# Minibinder design against a GrpB family protein from Xanthomonadaceae

Target sequence: MQPGELGAESVEQFVRRYSRVRAPTLDLNLRSGCDPTWPQAFDDEKQRLLAALAGEDVAGVEHIGSTSIPQMASKDILDIVVAMREPAAIERAAATLAGLGYRAHGESPIDAGFSWHWRIGPDGGRSFVVHTCAADNPRFAEVRNFRDFLRAFPHERQRYVELKRELAAVPGQTWLEYSALKKILVVRITARANAWRAAGGGV

Starting binder sequence: MDREEKEILAAFALLVAEYVVEDDVSEDEAVDSVFDAYEDLLEGFSKKQKKRIKKKLKKKYKKIKKAYKDGGFPFDSF

Here is the predicted structure of the unmutated complex.
Amino acid sequence: MQPGELGAESVEQFVRRYSRVRAPTLDLNLRSGCDPTWPQAFDDEKQRLLAALAGEDVAGVEHIGSTSIPQMASKDILDIVVAMREPAAIERAAATLAGLGYRAHGESPIDAGFSWHWRIGPDGGRSFVVHTCAADNPRFAEVRNFRDFLRAFPHERQRYVELKRELAAVPGQTWLEYSALKKILVVRITARANAWRAAGGGV
Amino acid sequence: MDREEKEILAAFALLVAEYVVEDDVSEDEAVDSVFDAYEDLLEGFSKKQKKRIKKKLKKKYKKIKKAYKDGGFPFDSF
Repeated sequence: MQPGELGAESVEQFVRRYSRVRAPTLDLNLRSGCDPTWPQAFDDEKQRLLAALAGEDVAGVEHIGSTSIPQMASKDILDIVVAMREPAAIERAAATLAGLGYRAHGESPIDAGFSWHWRIGPDGGRSFVVHTCAADNPRFAEVRNFRDFLRAFPHERQRYVELKRELAAVPGQTWLEYSALKKILVVRITARANAWRAAGGGV
Repeated sequence: MDREEKEILAAFALLVAEYVVEDDVSEDEAVDSVFDAYEDLLEGFSKKQKKRIKKKLKKKYKKIKKAYKDGGFPFDSF
């Protein structure tokens, strides 16, 4: 992408590309149920990541977020967390991930302690978001608790899908507003998931 | 800041970034508008907690605005 093109295109123009600014309805293209290719797509990307990070002390590479949960309506965005035992490895990971086609976005503006890396898959419709973090960052456990909790409780995942759809149906809804309010839902579910895990859930 | 304050801060920073970008308003106007429009999300927060969130929003939304200018960032992750 050339610098002059981004300079001429405002943030407002970018938002409009991904959402219908000032439209009465936002189309979020939520899929019904699970795409059966998500587990294999994660496995393939996990192998790419492990091979590229073979010299690093990696504590885990985990499929997280909605695409890791069966029967969860979701956008085609695969979230992956890579937990690293050495903080210096997080800095080195940006260059490694760039070699795999990821664009680094630095420290996440909305998930403290995560560094975000993003790429579009080969068909142009699927995205991969890699979150790198320290292995002892509490968010590493929390994103797994969120996943495991929703895997274990069909009622909770059904409720989450319904709330996402209600948020998407708000007249005049934008990408940033939807994302912000969805973040609140995720925080609330994560609190329940953490309590469940602390009480021995999933053991 | 406790966990809930941090998460409200992140959510509100997304909304402030939108208002600044979309409505060409000052950051102070955007912050006030978000607090007014989404006051129900602040139920249970003290005046001190709300003041702290407002103060930190000005830094946080700038990070989001910067990430947005870098293009293609999927804020709908999870």

The structures and binding changes described here all came from computational prediction, and none was observed in an experiment.

## Trial 1: K60G

K60G came out behind the starting design in the prediction. K60, in the binder's third helix, had rested against target P109 and formed a hydrogen bond to its backbone. With glycine there, the binder could not be placed with confidence. Glycine has no side chain to reach the target's loop and tends to destabilize helices, so either effect may have contributed.

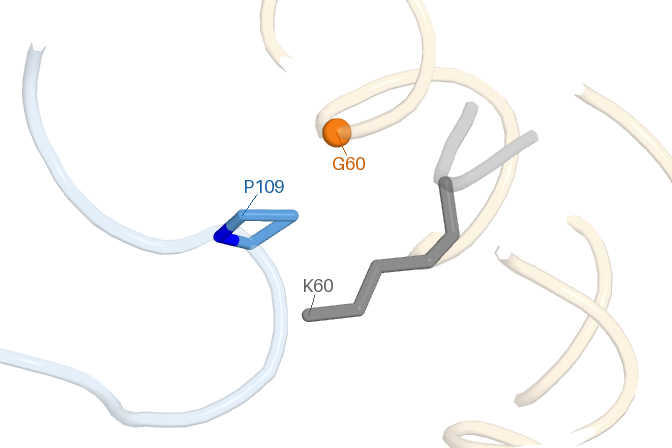
K60G beside target P109, with the old side chain in gray, the new one in orange and the target in blue. In every panel, a dashed line is a polar contact in that particular model; the text counts only contacts that most of the models share.

## Trial 2: L14A/F78Y

Predicted binding was reduced by L14A/F78Y, and the starting design was kept. L14, in the binder's first helix, had touched target I110, S179 and A180. The binder's terminal F78 had nestled against target I64, G65 and V143, while its backbone formed hydrogen bonds with target D79, Y160 and K182.

The variant had no reliable binding arrangement. Alanine gives up most of leucine's nonpolar surface, and tyrosine brings a hydroxyl into largely nonpolar surroundings, so either replacement could have been costly.

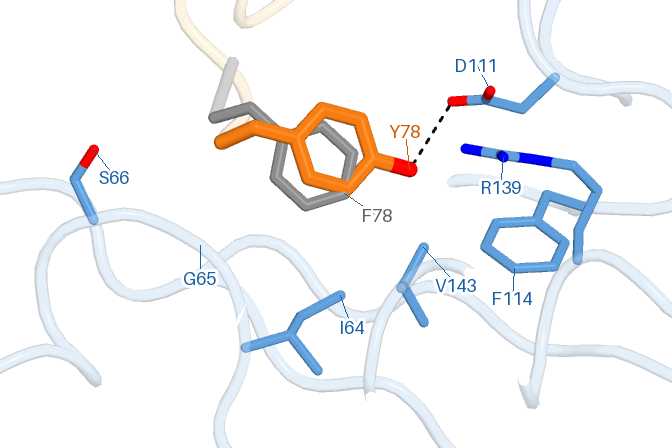
F78Y among target I64, G65, S66, R139 and V143.

## Trial 3: L14N/L15M/E18M

L14N/L15M/E18M ranked worse than the starting design. All three positions lay along the binder's first helix. L14 had met target I110, S179 and A180, L15 had met target E177 and A180, and E18 had formed a hydrogen bond to target T174 beside L176.

The new contacts could not be established. Asparagine is a polar substitute for a packed leucine, and methionine at 18 is a poor hydrogen-bonding partner. These costs may have outweighed any relief from removing a negative charge near target E177.

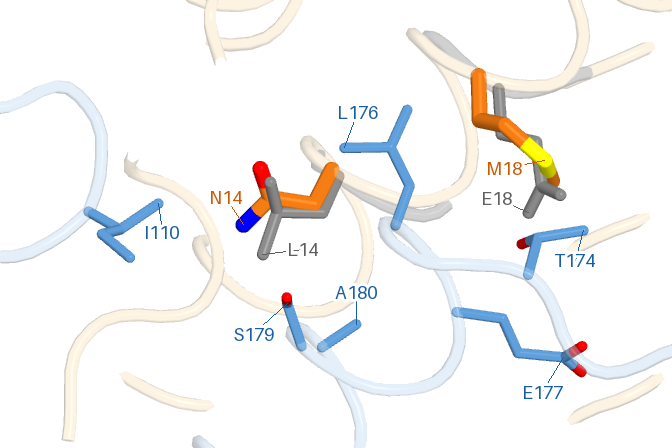
E18M and L14N laid onto the earlier design's pose, near target I110, T174, L176, E177 and A180.

## Trial 4: A10E/A11F/A67N

A10E/A11F/A67N gave a predicted loss against the starting design, with no dependable placement of the binder. In its first helix, A10 had touched target I110, and A11 had faced target A180 and I184. Binder A67, in the third helix, had made no consistent target contact. A charge beside I110, a bulky ring between helices, or asparagine's low helix propensity could each explain the result.

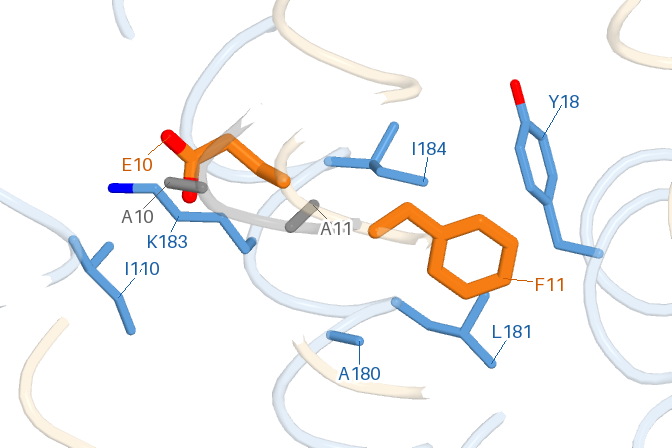
A11F and A10E with target I110, A180, K183 and I184.

## Trial 5: A11I

A11I was expected to enhance affinity greatly, and it became the best design so far. Where the binder's alanine had touched target A180 and I184, isoleucine lay against target K183 and I184. Its branched hydrocarbon probably covered this part of the target helix more fully, including the nonpolar stem of the lysine.

Contacts also changed farther away. Binder E22 reached target T174, and binder D40 gained packing and a hydrogen bond with target Y18. Binder K60 lost its hydrogen bond to target P109, and binder E7 was no longer close to the like charge of target D111. The single replacement seemed to have adjusted how the whole binder sat.

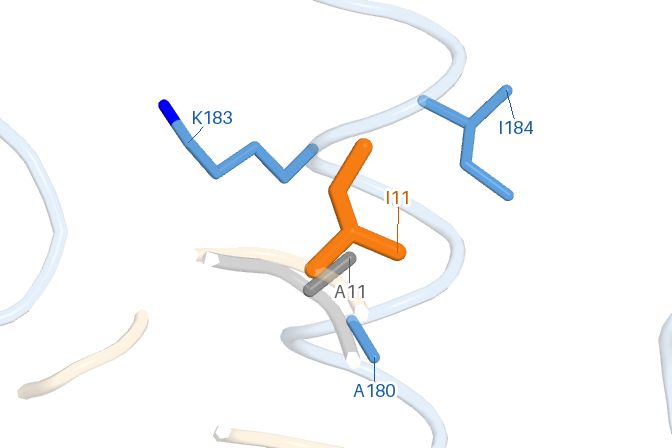
A11I with target A180, K183 and I184.

## Trial 6: I11L/Y38E

I11L/Y38E fell far behind the A11I design in the prediction and left the binding geometry uncertain. In that design, binder I11 met target K183 and I184, while Y38, in the binder's second helix, lay against target Y18 and formed a hydrogen bond to its backbone. Leucine branches differently from isoleucine, and glutamate exchanges an aromatic surface for a charge. The paired change could not show whether leucine alone was tolerated.

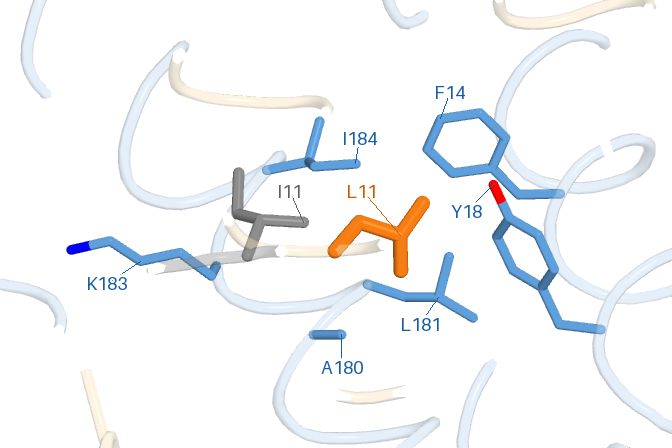
I11L near target Y18, A180, L181, K183 and I184.

## Trial 7: Y19F/E22K/K60M

A large predicted loss followed Y19F/E22K/K60M, so the A11I design stayed. Binder Y19 had leaned on target R20, binder E22 on target T174, and binder K60 on target P109. No trustworthy complex emerged for the variant. Reversing the charge at 22 near the target's R20 and R22 was a plausible cause, although the tyrosine hydroxyl and the lysine amine were removed at the same time.

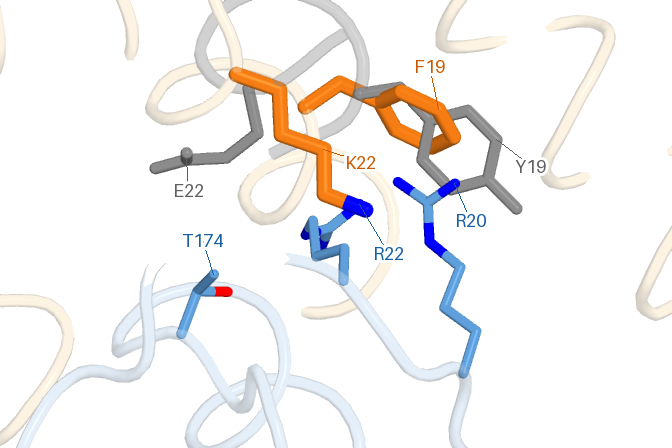
E22K and Y19F laid onto the earlier design's pose, beside target R20, R22 and T174.

## Trial 8: Y38L

Y38L ranked far worse than the A11I design, and the binder's position became uncertain. Leucine kept a hydrophobic side chain but offered neither the flat ring that had met target Y18 nor a hydroxyl for its backbone. This isolated replacement suggested that hydrophobicity alone was insufficient at 38. It also meant that losing the tyrosine might have been enough to explain trial 6.

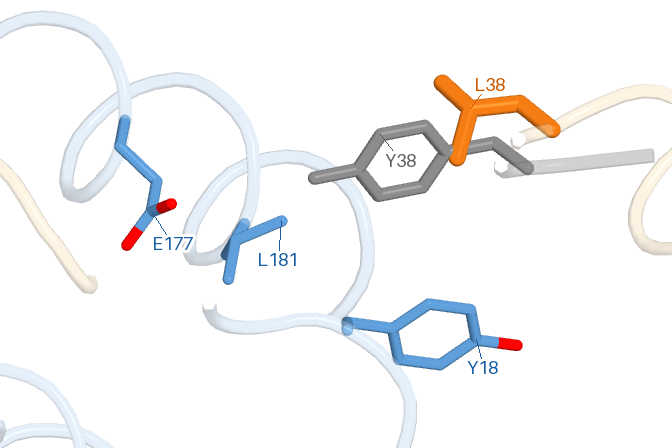
Y38L laid onto the earlier design's pose, with target Y18, E177 and L181.

## Trial 9: A10L/E18D/Y68R

Predicted binding was sharply reduced by A10L/E18D/Y68R, leaving the A11I design in place. Binder L10 touched target I110 and K183, as alanine had. Binder D18 preserved glutamate's salt bridges with target R20 and R22 and its hydrogen bond to T174. In the third helix, binder Y68 had covered target W175 and L176, but arginine retained only L176.

Elsewhere, binder L14 lost target I110, D76 lost target Y178, and S77 lost a backbone hydrogen bond to target K182. New contacts from binder K60 and F75 apparently did not compensate. Lost aromatic packing at 68 or crowding at 10 may have been responsible.

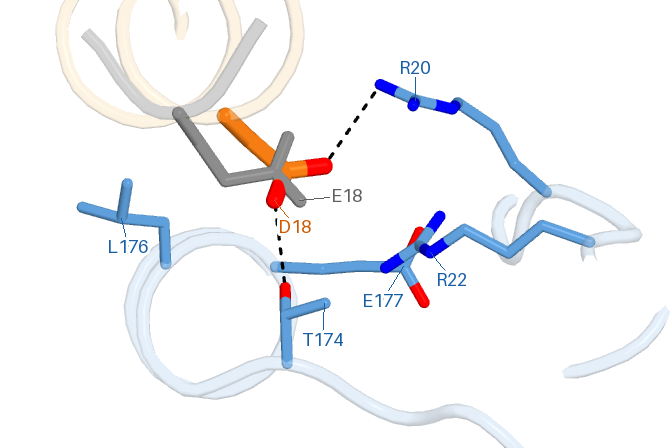
E18D with target R20, R22, T174, L176 and E177.

## Trial 10: A17G/D23S/F78L

A17G/D23S/F78L was expected to reduce affinity substantially relative to the A11I design. Binder A17 had only grazed target L176, whereas binder D23 had formed salt bridges with target R20 and R22. Binder F78 had occupied a pocket lined by target I64, G65, V143 and F146.

The variant could not be positioned reliably. Serine removed a complementary charge, leucine offered less surface to the pocket, and glycine may have loosened the first helix. Their separate effects were unresolved.

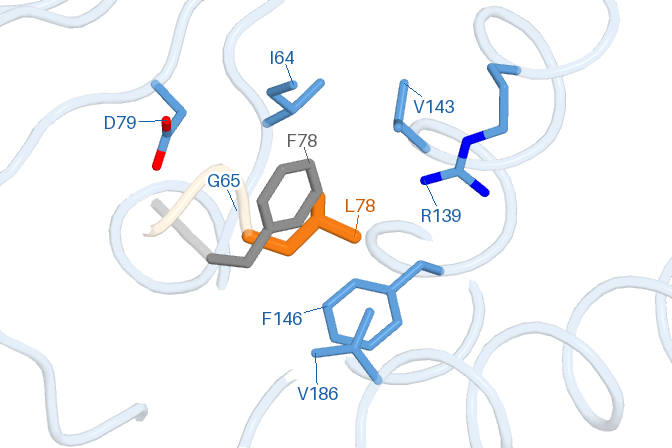
F78L among target I64, G65, V143, F146 and V186.

## Trial 11: E18D/D40L

With E18D/D40L, predicted binding was essentially unchanged, and the A11I design was retained. Binder D18 again reproduced glutamate's contacts, including the unfavorable proximity to target E177. In the second helix, binder D40 had formed a salt bridge with target R17 and a hydrogen bond with target Y18. Leucine simply rested against R17.

Binder K60 regained its hydrogen bond to target P109 and binder F78 reached target V186, while binder D76 lost target Y178. Unless the two replacements offset each other, D40's polar contacts were dispensable and E18D was an unlikely cause of the loss in trial 9.

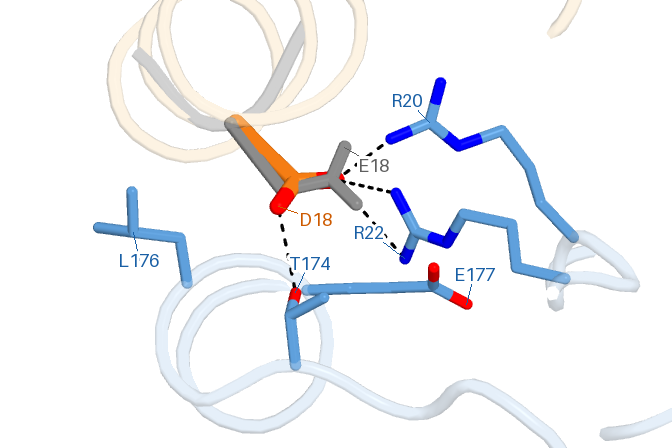
E18D beside target R20, R22, T174, L176 and E177.

## Trial 12: E7Q/E18N

E7Q/E18N came out ahead of the A11I design in the prediction and became the best design so far. Both replacements exchanged an acid in the first helix for a neutral amide. Binder Q7 kept contact with target V187 but gave up the salt bridge to target K183. Binder N18 lost the salt bridges to target R20 and R22, yet kept the hydrogen bond to T174 and the packing with L176 and E177.

Binder V21 also reached target L176, while binder S77 lost its backbone hydrogen bond to target K182. Relief of repulsion from target E177 may have outweighed the lost salt bridges, though neither replacement was tested alone.

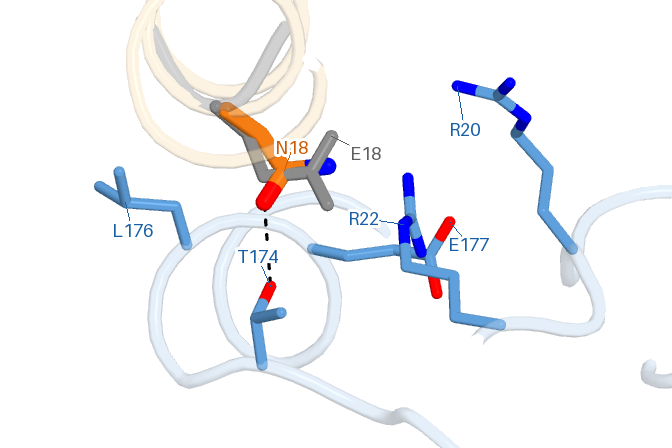
E18N with target R20, R22, T174, L176 and E177.

## Trial 13: K6F/I11A/L41I

K6F/I11A/L41I ranked worse than the best design so far and was dropped. Binder K6 had only brushed target A112, whereas phenylalanine lay against target D111 and A112. Binder A11 still touched target K183 and I184, but with less side chain to bury. In the second helix, binder I41 kept target I184 and lost leucine's contact with target Y18.

Binder R3 and Q7 gained contacts, while binder V21 lost target L176. Given trial 5, the return to alanine at 11 was the likeliest cause of the decline.

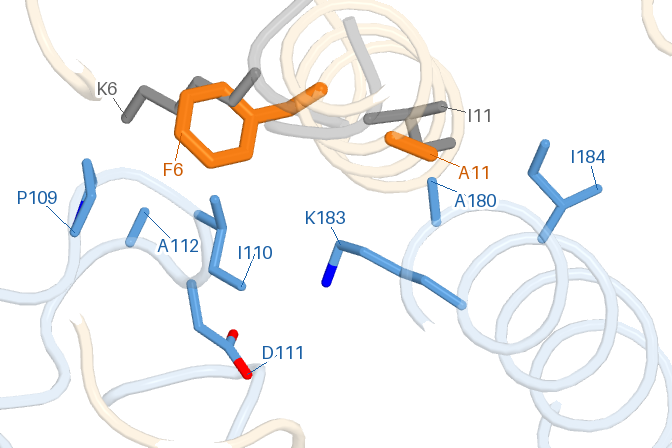
I11A and K6F near target I110, D111, A112, K183 and I184.

## Trial 14: K6F/P74G/F75L

K6F/P74G/F75L produced a predicted gain and became the best design so far, retaining Q7, I11 and N18. This time binder F6 spread across target I110, D111 and A112. In the binder's terminal loop, P74 had rested on target W116, and glycine made only glancing contacts. Binder L75, however, fitted against target I110, W116 and W175, where phenylalanine had merely skimmed the first two.

Binder I64 also reached target I110 and binder Y68 met target W175, although binder L14 lost target S179. Glycine's flexibility may have let leucine settle in, and the improvement plausibly reflected fuller nonpolar packing from the combined replacements.

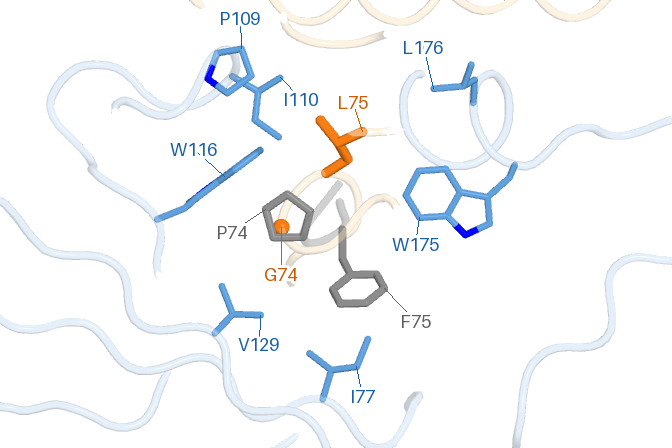
F75L and P74G with target I110, W116, V129 and W175.

## Trial 15: I64W/L75M

I64W/L75M came out far behind the trial 14 design in the prediction and was discarded. In the binder's third helix, W64 kept isoleucine's contacts with target P109 and I110 and extended to target W116 and W175. Binder M75 retained only W116, losing I110 and W175.

The first helix gained some contacts, but binder A10, L14 and N18 lost target K183, I110 and E177, respectively. The large tryptophan may have intruded on space that L75 had filled well, though methionine could also have fitted poorly by itself.

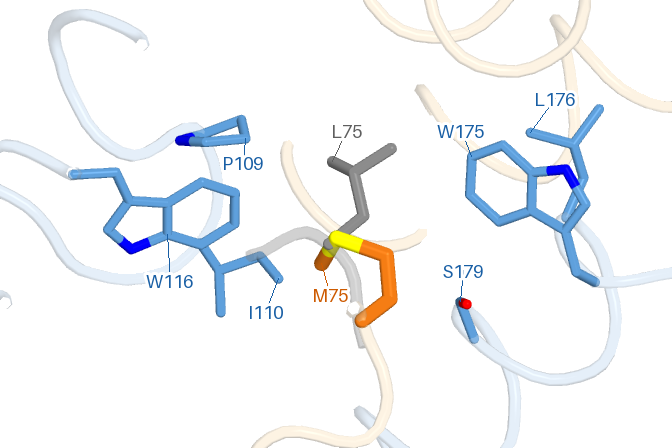
L75M near target I110, W116 and W175.

## Trial 16: A10G/D76I

Predicted binding was reduced by A10G/D76I relative to the trial 14 design. Binder A10 had met target I110 and K183, while glycine made only faint contact with target P109 and I110. Binder D76 had formed salt bridges with target K75 and K182, a backbone hydrogen bond to K182, and packing with W175 and Y178. Isoleucine lost all of these and only grazed target W116.

Binder L14, I64 and L75 all lost target I110 as well. Removing the acid between two lysines was a likely cost, and glycine in the first helix may have added to it.

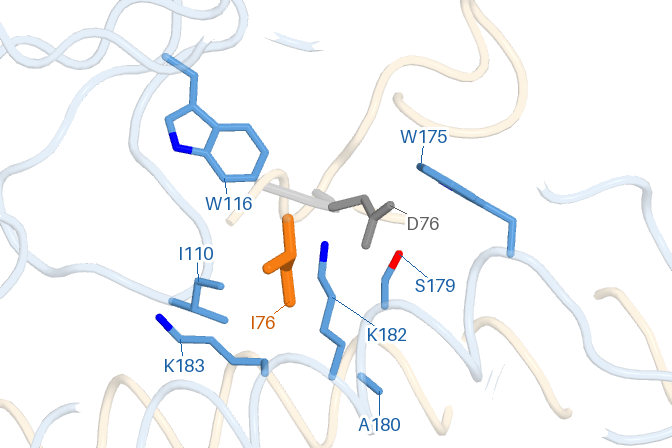
D76I near target W116, W175 and K182.

## The final design

The best design overall was that of trial 14, carrying K6F/E7Q/A11I/E18N/P74G/F75L. It ranked far better than the starting design in predicted binding, and its interface was modelled with confidence.

Final binder sequence: MDREEFQILAIFALLVANYVVEDDVSEDEAVDSVFDAYEDLLEGFSKKQKKRIKKKLKKKYKKIKKAYKDGGFGLDSF

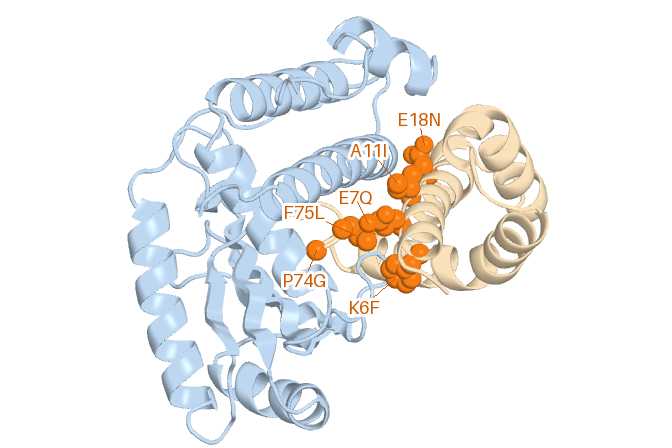
The final complex, with the target in pale blue, the binder in pale orange and the side chains that differ from the start as orange spheres.

## What this target wants from a binder

The predictions favored well-fitted nonpolar packing. The clearest evidence came from single replacements, which supported isoleucine over alanine at binder position 11, against target K183 and I184, and tyrosine over leucine at 38, against target Y18. They also supported lysine over glycine at 60, beside target P109.

Combined replacements gave more tentative guidance. The predictions favored surrounding target I110 with binder F6, A10, L14, I64 and L75, with glycine at 74 and Y68 against target W175 and L176. At the binder's tail, they favored keeping an acid at 76 for target K75 and K182, and phenylalanine at 78 for the pocket around target V143 and F146.

Charge was useful selectively. The best design kept binder D23 beside target R20 and R22, but preferred neutral amides at 7 and 18, with N18 still bonding to target T174. The predictions argued for avoiding glycine in the contacting helices, lysine at 22, and bulkier residues at 10 or 64, although most of these changes were tested only alongside others.